Designing a minibinder against a YqgE/AlgH family protein

The target is a YqgE/AlgH family protein from a Verrucomicrobiota bacterium.

Target sequence: MDASKDDITNLSGNLLVAHPALRDPNFRRSILFISAHGAEIGALGVIINRPTNLCLADLATSEMADGLERVAVFHGGPVGSQDVSLLCFRWLKESMVVQANVGVEEAAAVLRAGSGEIRAYRGYAGWSPGQLESELQQHAWIVLPAQQEVFAEVNDGQQLWYRTVSRLGPAFHLLAQAPDDPSLN

Starting binder sequence: QELSPAELVLRLLKAKFKDKDDDKALYYLVQVSEKSGLPVEKFIEEFKLDITIEEVEEWKARQ

Here is the predicted structure of the unmutated complex.
């Protein structure tokens, strides 16, 4: 268990769950997967709980459509709104493996073999060096390991966020009921 | 205005972590515990408030 300050220097492979008090409209009620994090590079991640009504076939990127036409597209974040990336999810007994930035051929192979799930993310979230660490110290995010329950089929991303926060405990359950209007603070 | 348990938690966390006002944090901790029916221990544990039960009882005794 790494709750020390040394353990927040590389959160790659973890989830960030927006604290209920986080007011930034880009990230309120969001859950992110962190694909890269380091002291000199900052961090990169994608929002995993904001589905769109689109599949890859609906985007003007025909190269990604071959064999991937029905791959669901999510809003991945406010940066790089035309950048699309693929995540591969594999379930291994009681664990989960998430692979970021999967290539088109590998993603198609995963789908053909039925060996995992592929999701597409349009845009991403970025943090400058030190920025994520500062936000963690300010309690903006709750860190969780990647886990199946958070990646489950998402029809309502705010409901997924609410369930995720509520499972942390009864006090978090109360906090998750806080109104969306931050002026009440 | 009467505050809901959720609003009281928000004020507790602001007082403790943003304002660094321990007296106000203790006030909101006691209020949310009483209003929600959850013991103060749950809020202390889940939010890592670094507040002891002795501090809570001492604060209550001075009110």

All structures and binding effects described here are predicted by computation, and none has been measured.

Round 1 makes four changes to the starting binder: V to A at position 9, L to M at position 10, K to E at position 18 and S to D at position 36. Predicted binding is stronger. In the binder's first helix, A9 only grazes target L175, against which valine rested, while M10 keeps leucine's contacts with target A21, L175 and A178. Binder K18 lay near target R23, so glutamate may relieve a repulsion between positive charges, although it makes no lasting contact itself. In the second helix, binder D36 settles against target L174, and the binder's loop residue L38 trades that partner for target A171. No single change can be credited, and all four enter the template, the best design so far, on which further changes are made.

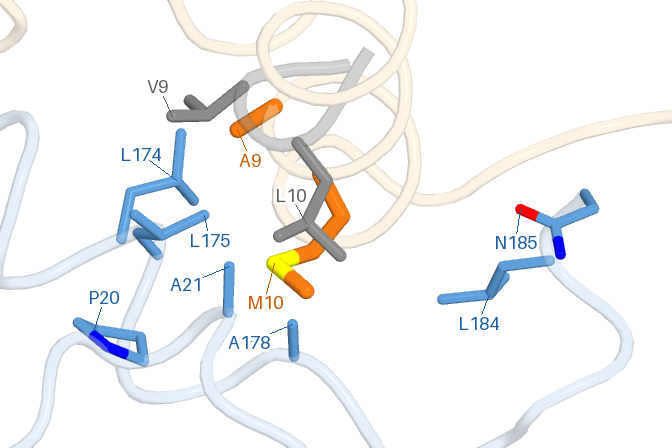
L to M at position 10 and V to A at position 9, with old side chains gray, new ones orange and target residues, including A21, L174, L175 and A178, blue. Each close-up shows one of several predicted models, with close polar atoms joined by dashes; a bond that most other predictions lack is treated as absent in the text.

Round 2 combines A to I at position 6, K to Q at position 14, E to Q at position 46 and F to L at position 47. The calculation disfavors the set, and the template stays. In the third helix, binder E46 hydrogen-bonds to the backbone of target A171 and F172, whereas glutamine keeps only the bond to A171. Binder L47 touches the same residues as phenylalanine, binder I6 adds target L174, and binder Q14 gives up target N185. The missing hydrogen bond is a plausible cause, though the round does not isolate it.

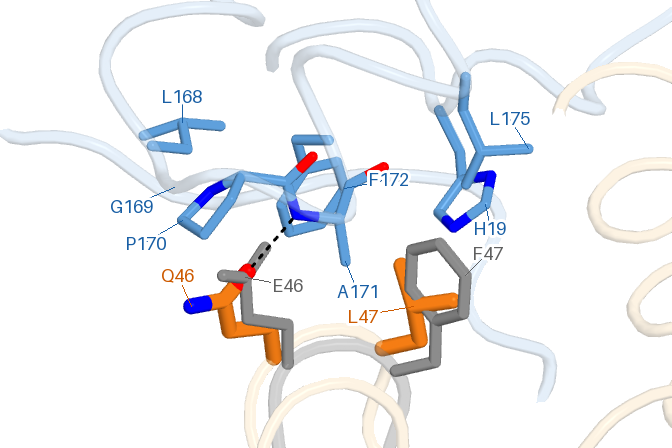
E to Q at position 46 and F to L at position 47, beside target P170, A171, F172 and L175.

Round 3 introduces R to A at position 11, V to D at position 32, D to Y at position 36 and F to I at position 47. The modelled interface deteriorates sharply, and the binder cannot be placed reliably. In the template, binder F47 covers target A171, F172 and L175, and binder V32 and D36 lie by target L174. Losing the ring or burying a charge at position 32 could disturb this nonpolar region.

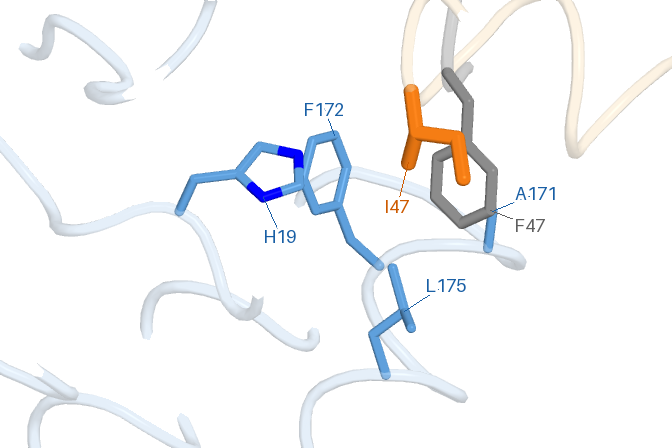
F to I at position 47, with target H19, A171, F172 and L175.

Round 4 changes K to W at position 42, which is expected to hurt greatly. This third-helix lysine only brushes target A171 in the template, so lost contacts hardly explain the result. The variant has no dependable bound structure, and one possibility is that the large ring does not fit there.

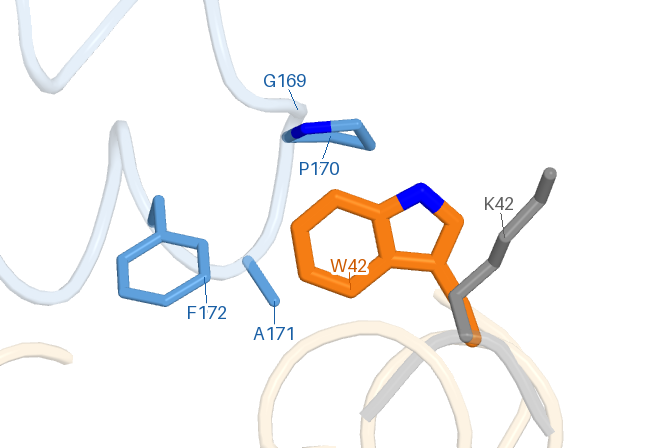
K to W at position 42, overlaid on the template's pose near target G169, P170, A171 and F172.

In round 5, L to V at position 38 gives weaker predicted binding. From the binder's loop, leucine reaches target P170 and A171, but valine reaches only P170. Binder E46 also loses target P170, and binder K14 loses target N185. The shorter side chain probably leaves this corner underfilled, and leucine is retained.

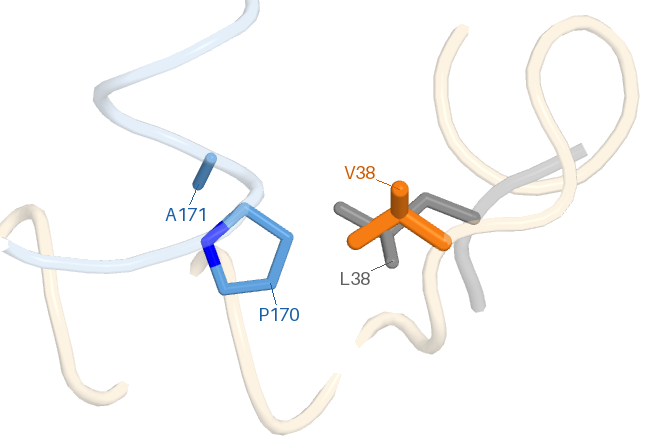
L to V at position 38, next to target P170 and A171.

Round 6 tests A to F at position 9, R to K at position 11, F to W at position 43 and F to I at position 47. The combination is strongly disfavored by the calculation, which finds no convincing arrangement of the complex. The template's A9, F43 and F47 together face target A171, F172, L174 and L175. Enlarging two of them while shrinking the third may spoil a close fit, even though all remain hydrophobic.

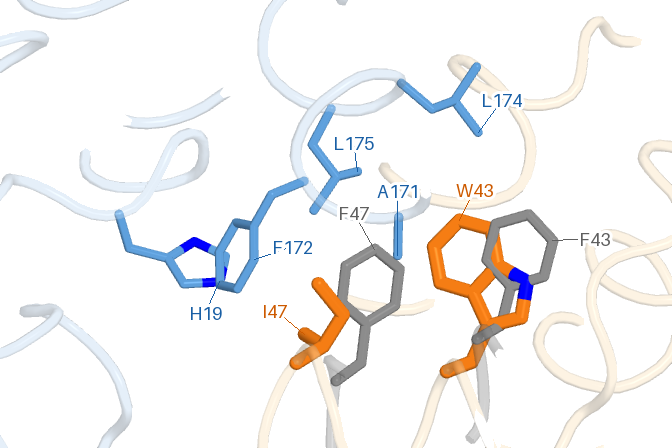
F to I at position 47 and F to W at position 43, with target A171, F172, L174 and L175.

Round 7 changes F to R at position 17, and the modelled interface deteriorates. Both side chains lie against target H139 from the first helix, although binder K14 loses target N185 in the variant. The contacts reveal little more, but an aromatic ring may suit the histidine better than a flexible, charged chain does.

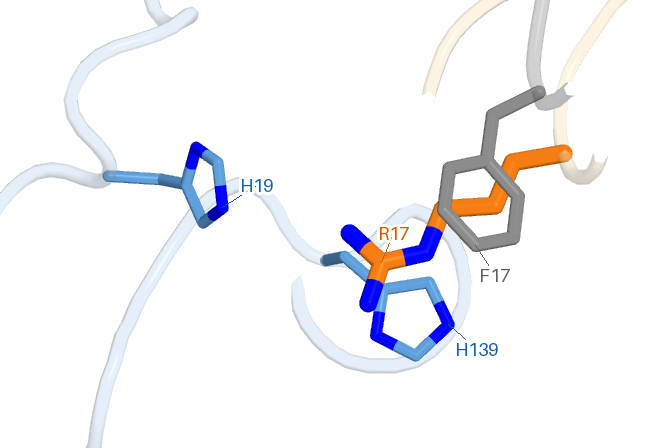
F to R at position 17, near target H19 and H139.

With F to H at position 47 in round 8, predicted binding is much weaker. Histidine meets the same target residues as phenylalanine, namely A171, F172 and L175. The penalty therefore probably reflects chemistry, since a smaller ring with polar nitrogens is a poor partner for nonpolar side chains.

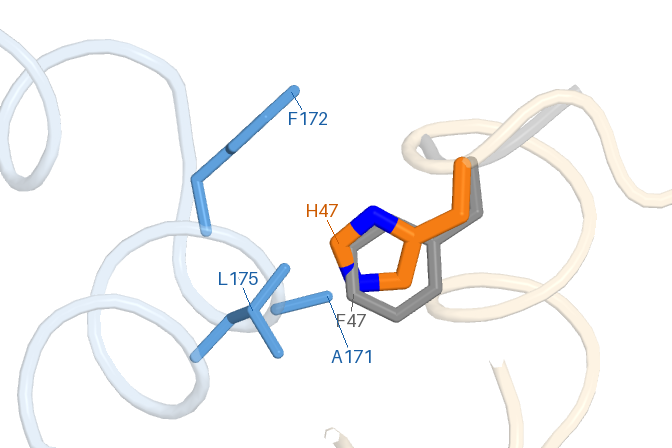
F to H at position 47, beside target A171, F172 and L175.

Round 9 changes E to M at position 46. The calculation heavily disfavors it and leaves the binder's placement uncertain. The glutamate's partners, target A171 and F172, lie at the start of a helix, where exposed backbone NH groups typically welcome a negative charge. Methionine cannot replace those hydrogen bonds, a likely explanation that also fits the partial loss seen with glutamine.

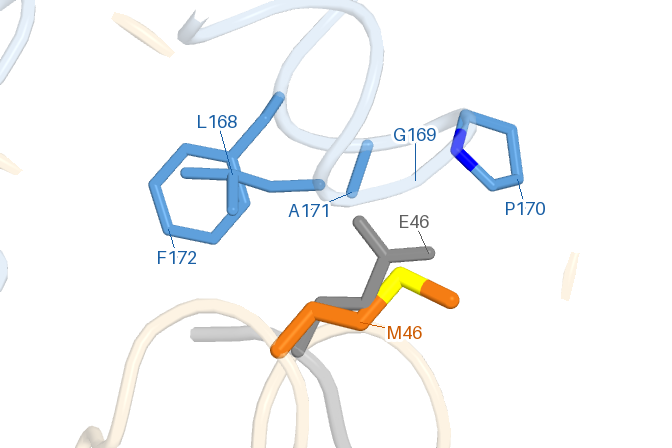
E to M at position 46, with target G169, P170, A171 and F172.

Round 10 changes L to I at position 13, and the modelled interface improves. In the first helix, isoleucine keeps leucine's contact with target L175 and adds target H19, while binder A9 now sits firmly against target L175. The two side chains are the same size, so the gain appears to come from shape. This variant becomes the template.

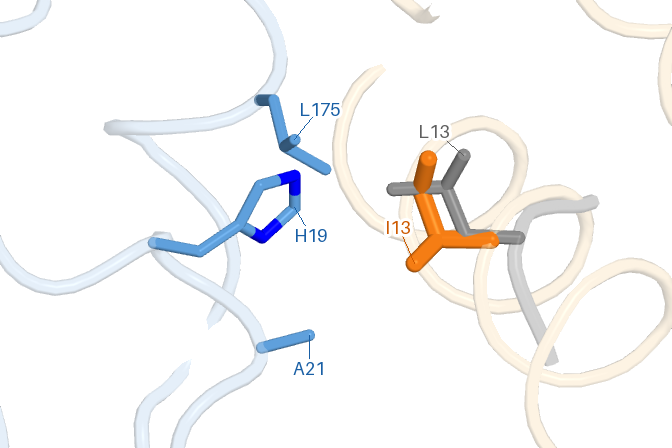
L to I at position 13, among target H19, A21 and L175.

Round 11 combines M to D at position 10, R to E at position 11, I to Y at position 13 and K to Y at position 48. Predicted binding is far weaker, with no trustworthy model of the complex. In the template, binder M10 lies among target P20, A21, L175 and A178, binder R11 meets target N185, and binder K48 skims target H139. A charge in methionine's nonpolar site or a bulky ring at position 13 could be responsible.

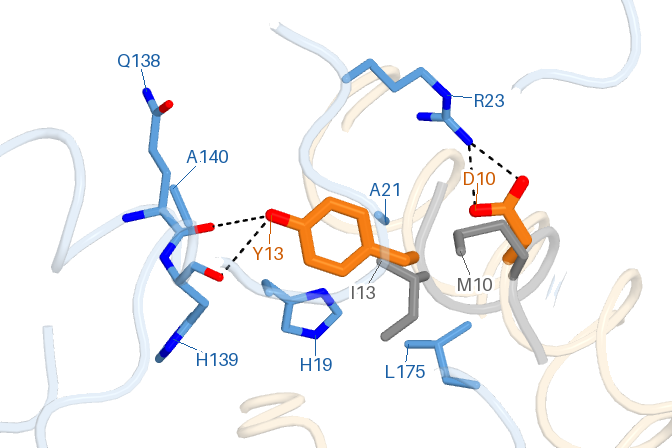
M to D at position 10 and I to Y at position 13, with target H19, A21, R23, H139 and L175.

Round 12 applies P to F at position 5, A to G at position 6, F to Y at position 17 and E to K at position 46. Together they are expected to hurt severely, and no reliable binding mode emerges. The template's P5 and A6 both touch target L174, and glycine may loosen their helix. Lysine also reverses the charge facing the backbone of target A171 and F172, making it a likely contributor.

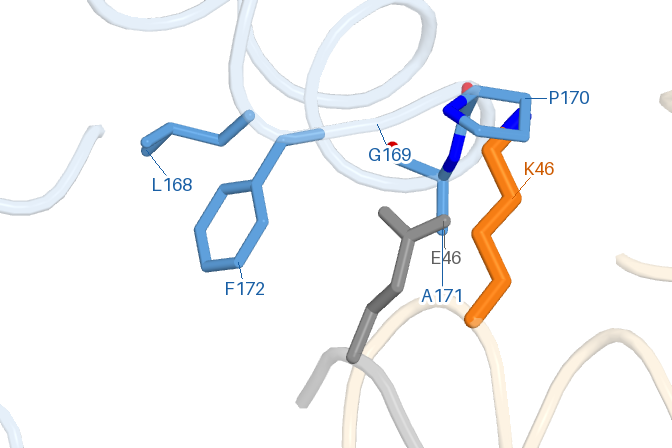
E to K at position 46, overlaid on the template's pose beside target P170, A171 and F172.

Round 13 brings A to D at position 6, F to W at position 17, E to R at position 18 and L to I at position 38. The modelled interface deteriorates greatly, leaving the new contacts unresolved. Aspartate puts a charge where binder A6 fits against target L174, Q177 and A178, and arginine may restore the repulsion with target R23. Altered packing at target H139, P170 or A171 could also contribute.

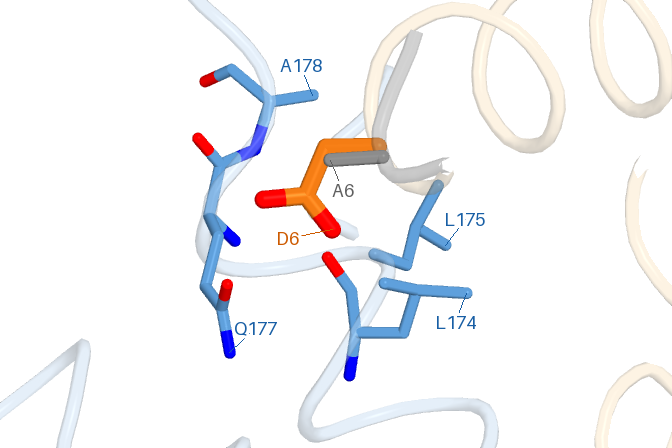
A to D at position 6, overlaid on the template's pose near target L174, Q177 and A178.

In round 14, F to Y at position 17 leaves predicted binding essentially unchanged. Tyrosine rests on target H139 as phenylalanine does, consistent with a preference for a ring of this size. This suggests that the other changes drove the loss in round 12. The template keeps phenylalanine.

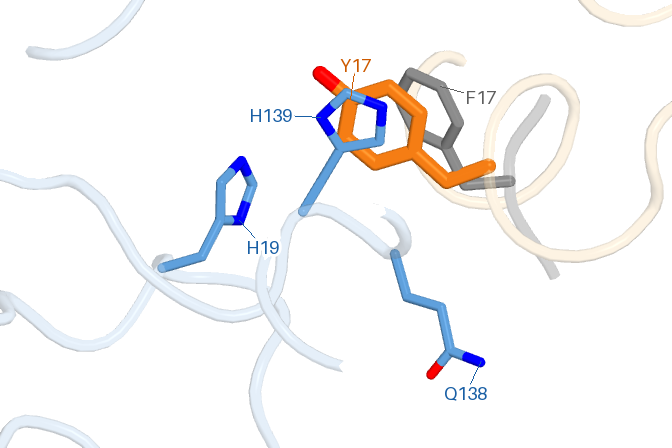
F to Y at position 17, with target H19, Q138 and H139.

Round 15 changes E to A at position 7, which is about neutral in the calculation. Glutamate in the first helix touches target P179, whereas alanine has no consistent partner, so that contact seems to contribute little. The change is not carried forward.

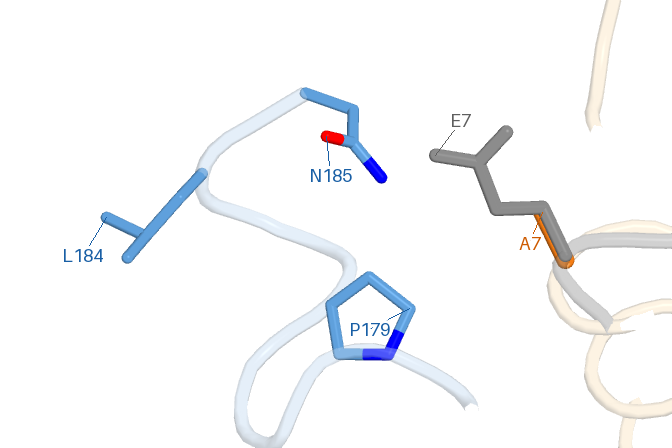
E to A at position 7, near target P179, L184 and N185.

The best design overall is the template from round 10, which carries the four changes of round 1 and L to I at position 13. Its interface is modelled with confidence, and its predicted binding is much stronger than that of the starting binder.

Final binder sequence: QELSPAELAMRLIKAKFEDKDDDKALYYLVQVSEKDGLPVEKFIEEFKLDITIEEVEEWKARQ

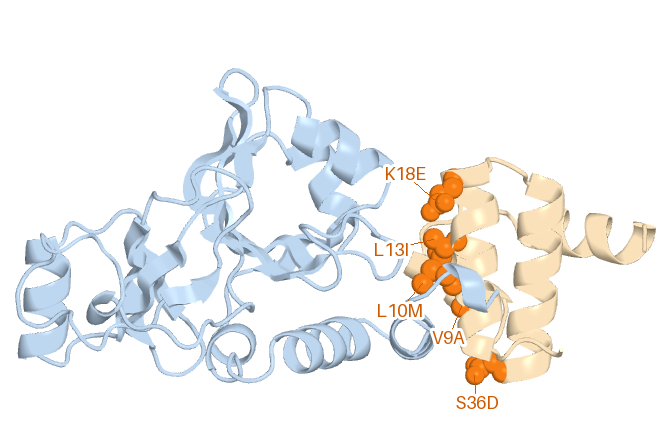
The whole final complex, with the target pale blue, the binder pale orange and the side chains that differ from the start as orange spheres.

The predictions favor a binder that fits nonpolar side chains closely around the target stretch from P170 to A178 and offers a glutamate to the backbone of target A171 and F172. Single changes give the clearest support to binder E46 in that role and to phenylalanine at position 47. They also favor isoleucine at position 13, bridging target H19 and L175, leucine at position 38, spanning target P170 and A171, and phenylalanine or tyrosine at position 17, against target H139. Evidence for alanine at positions 6 and 9, methionine at 10, phenylalanine at 43 and acidic residues at 18 and 36 comes only from combined changes and is less certain. Position 7 tolerates alanine.

The calculation disfavors histidine at binder position 47, methionine at 46, tryptophan at 42, valine at 38 and arginine at 17. More tentatively, it argues against adding charge or bulk at the binder positions that already fit the target's nonpolar surface.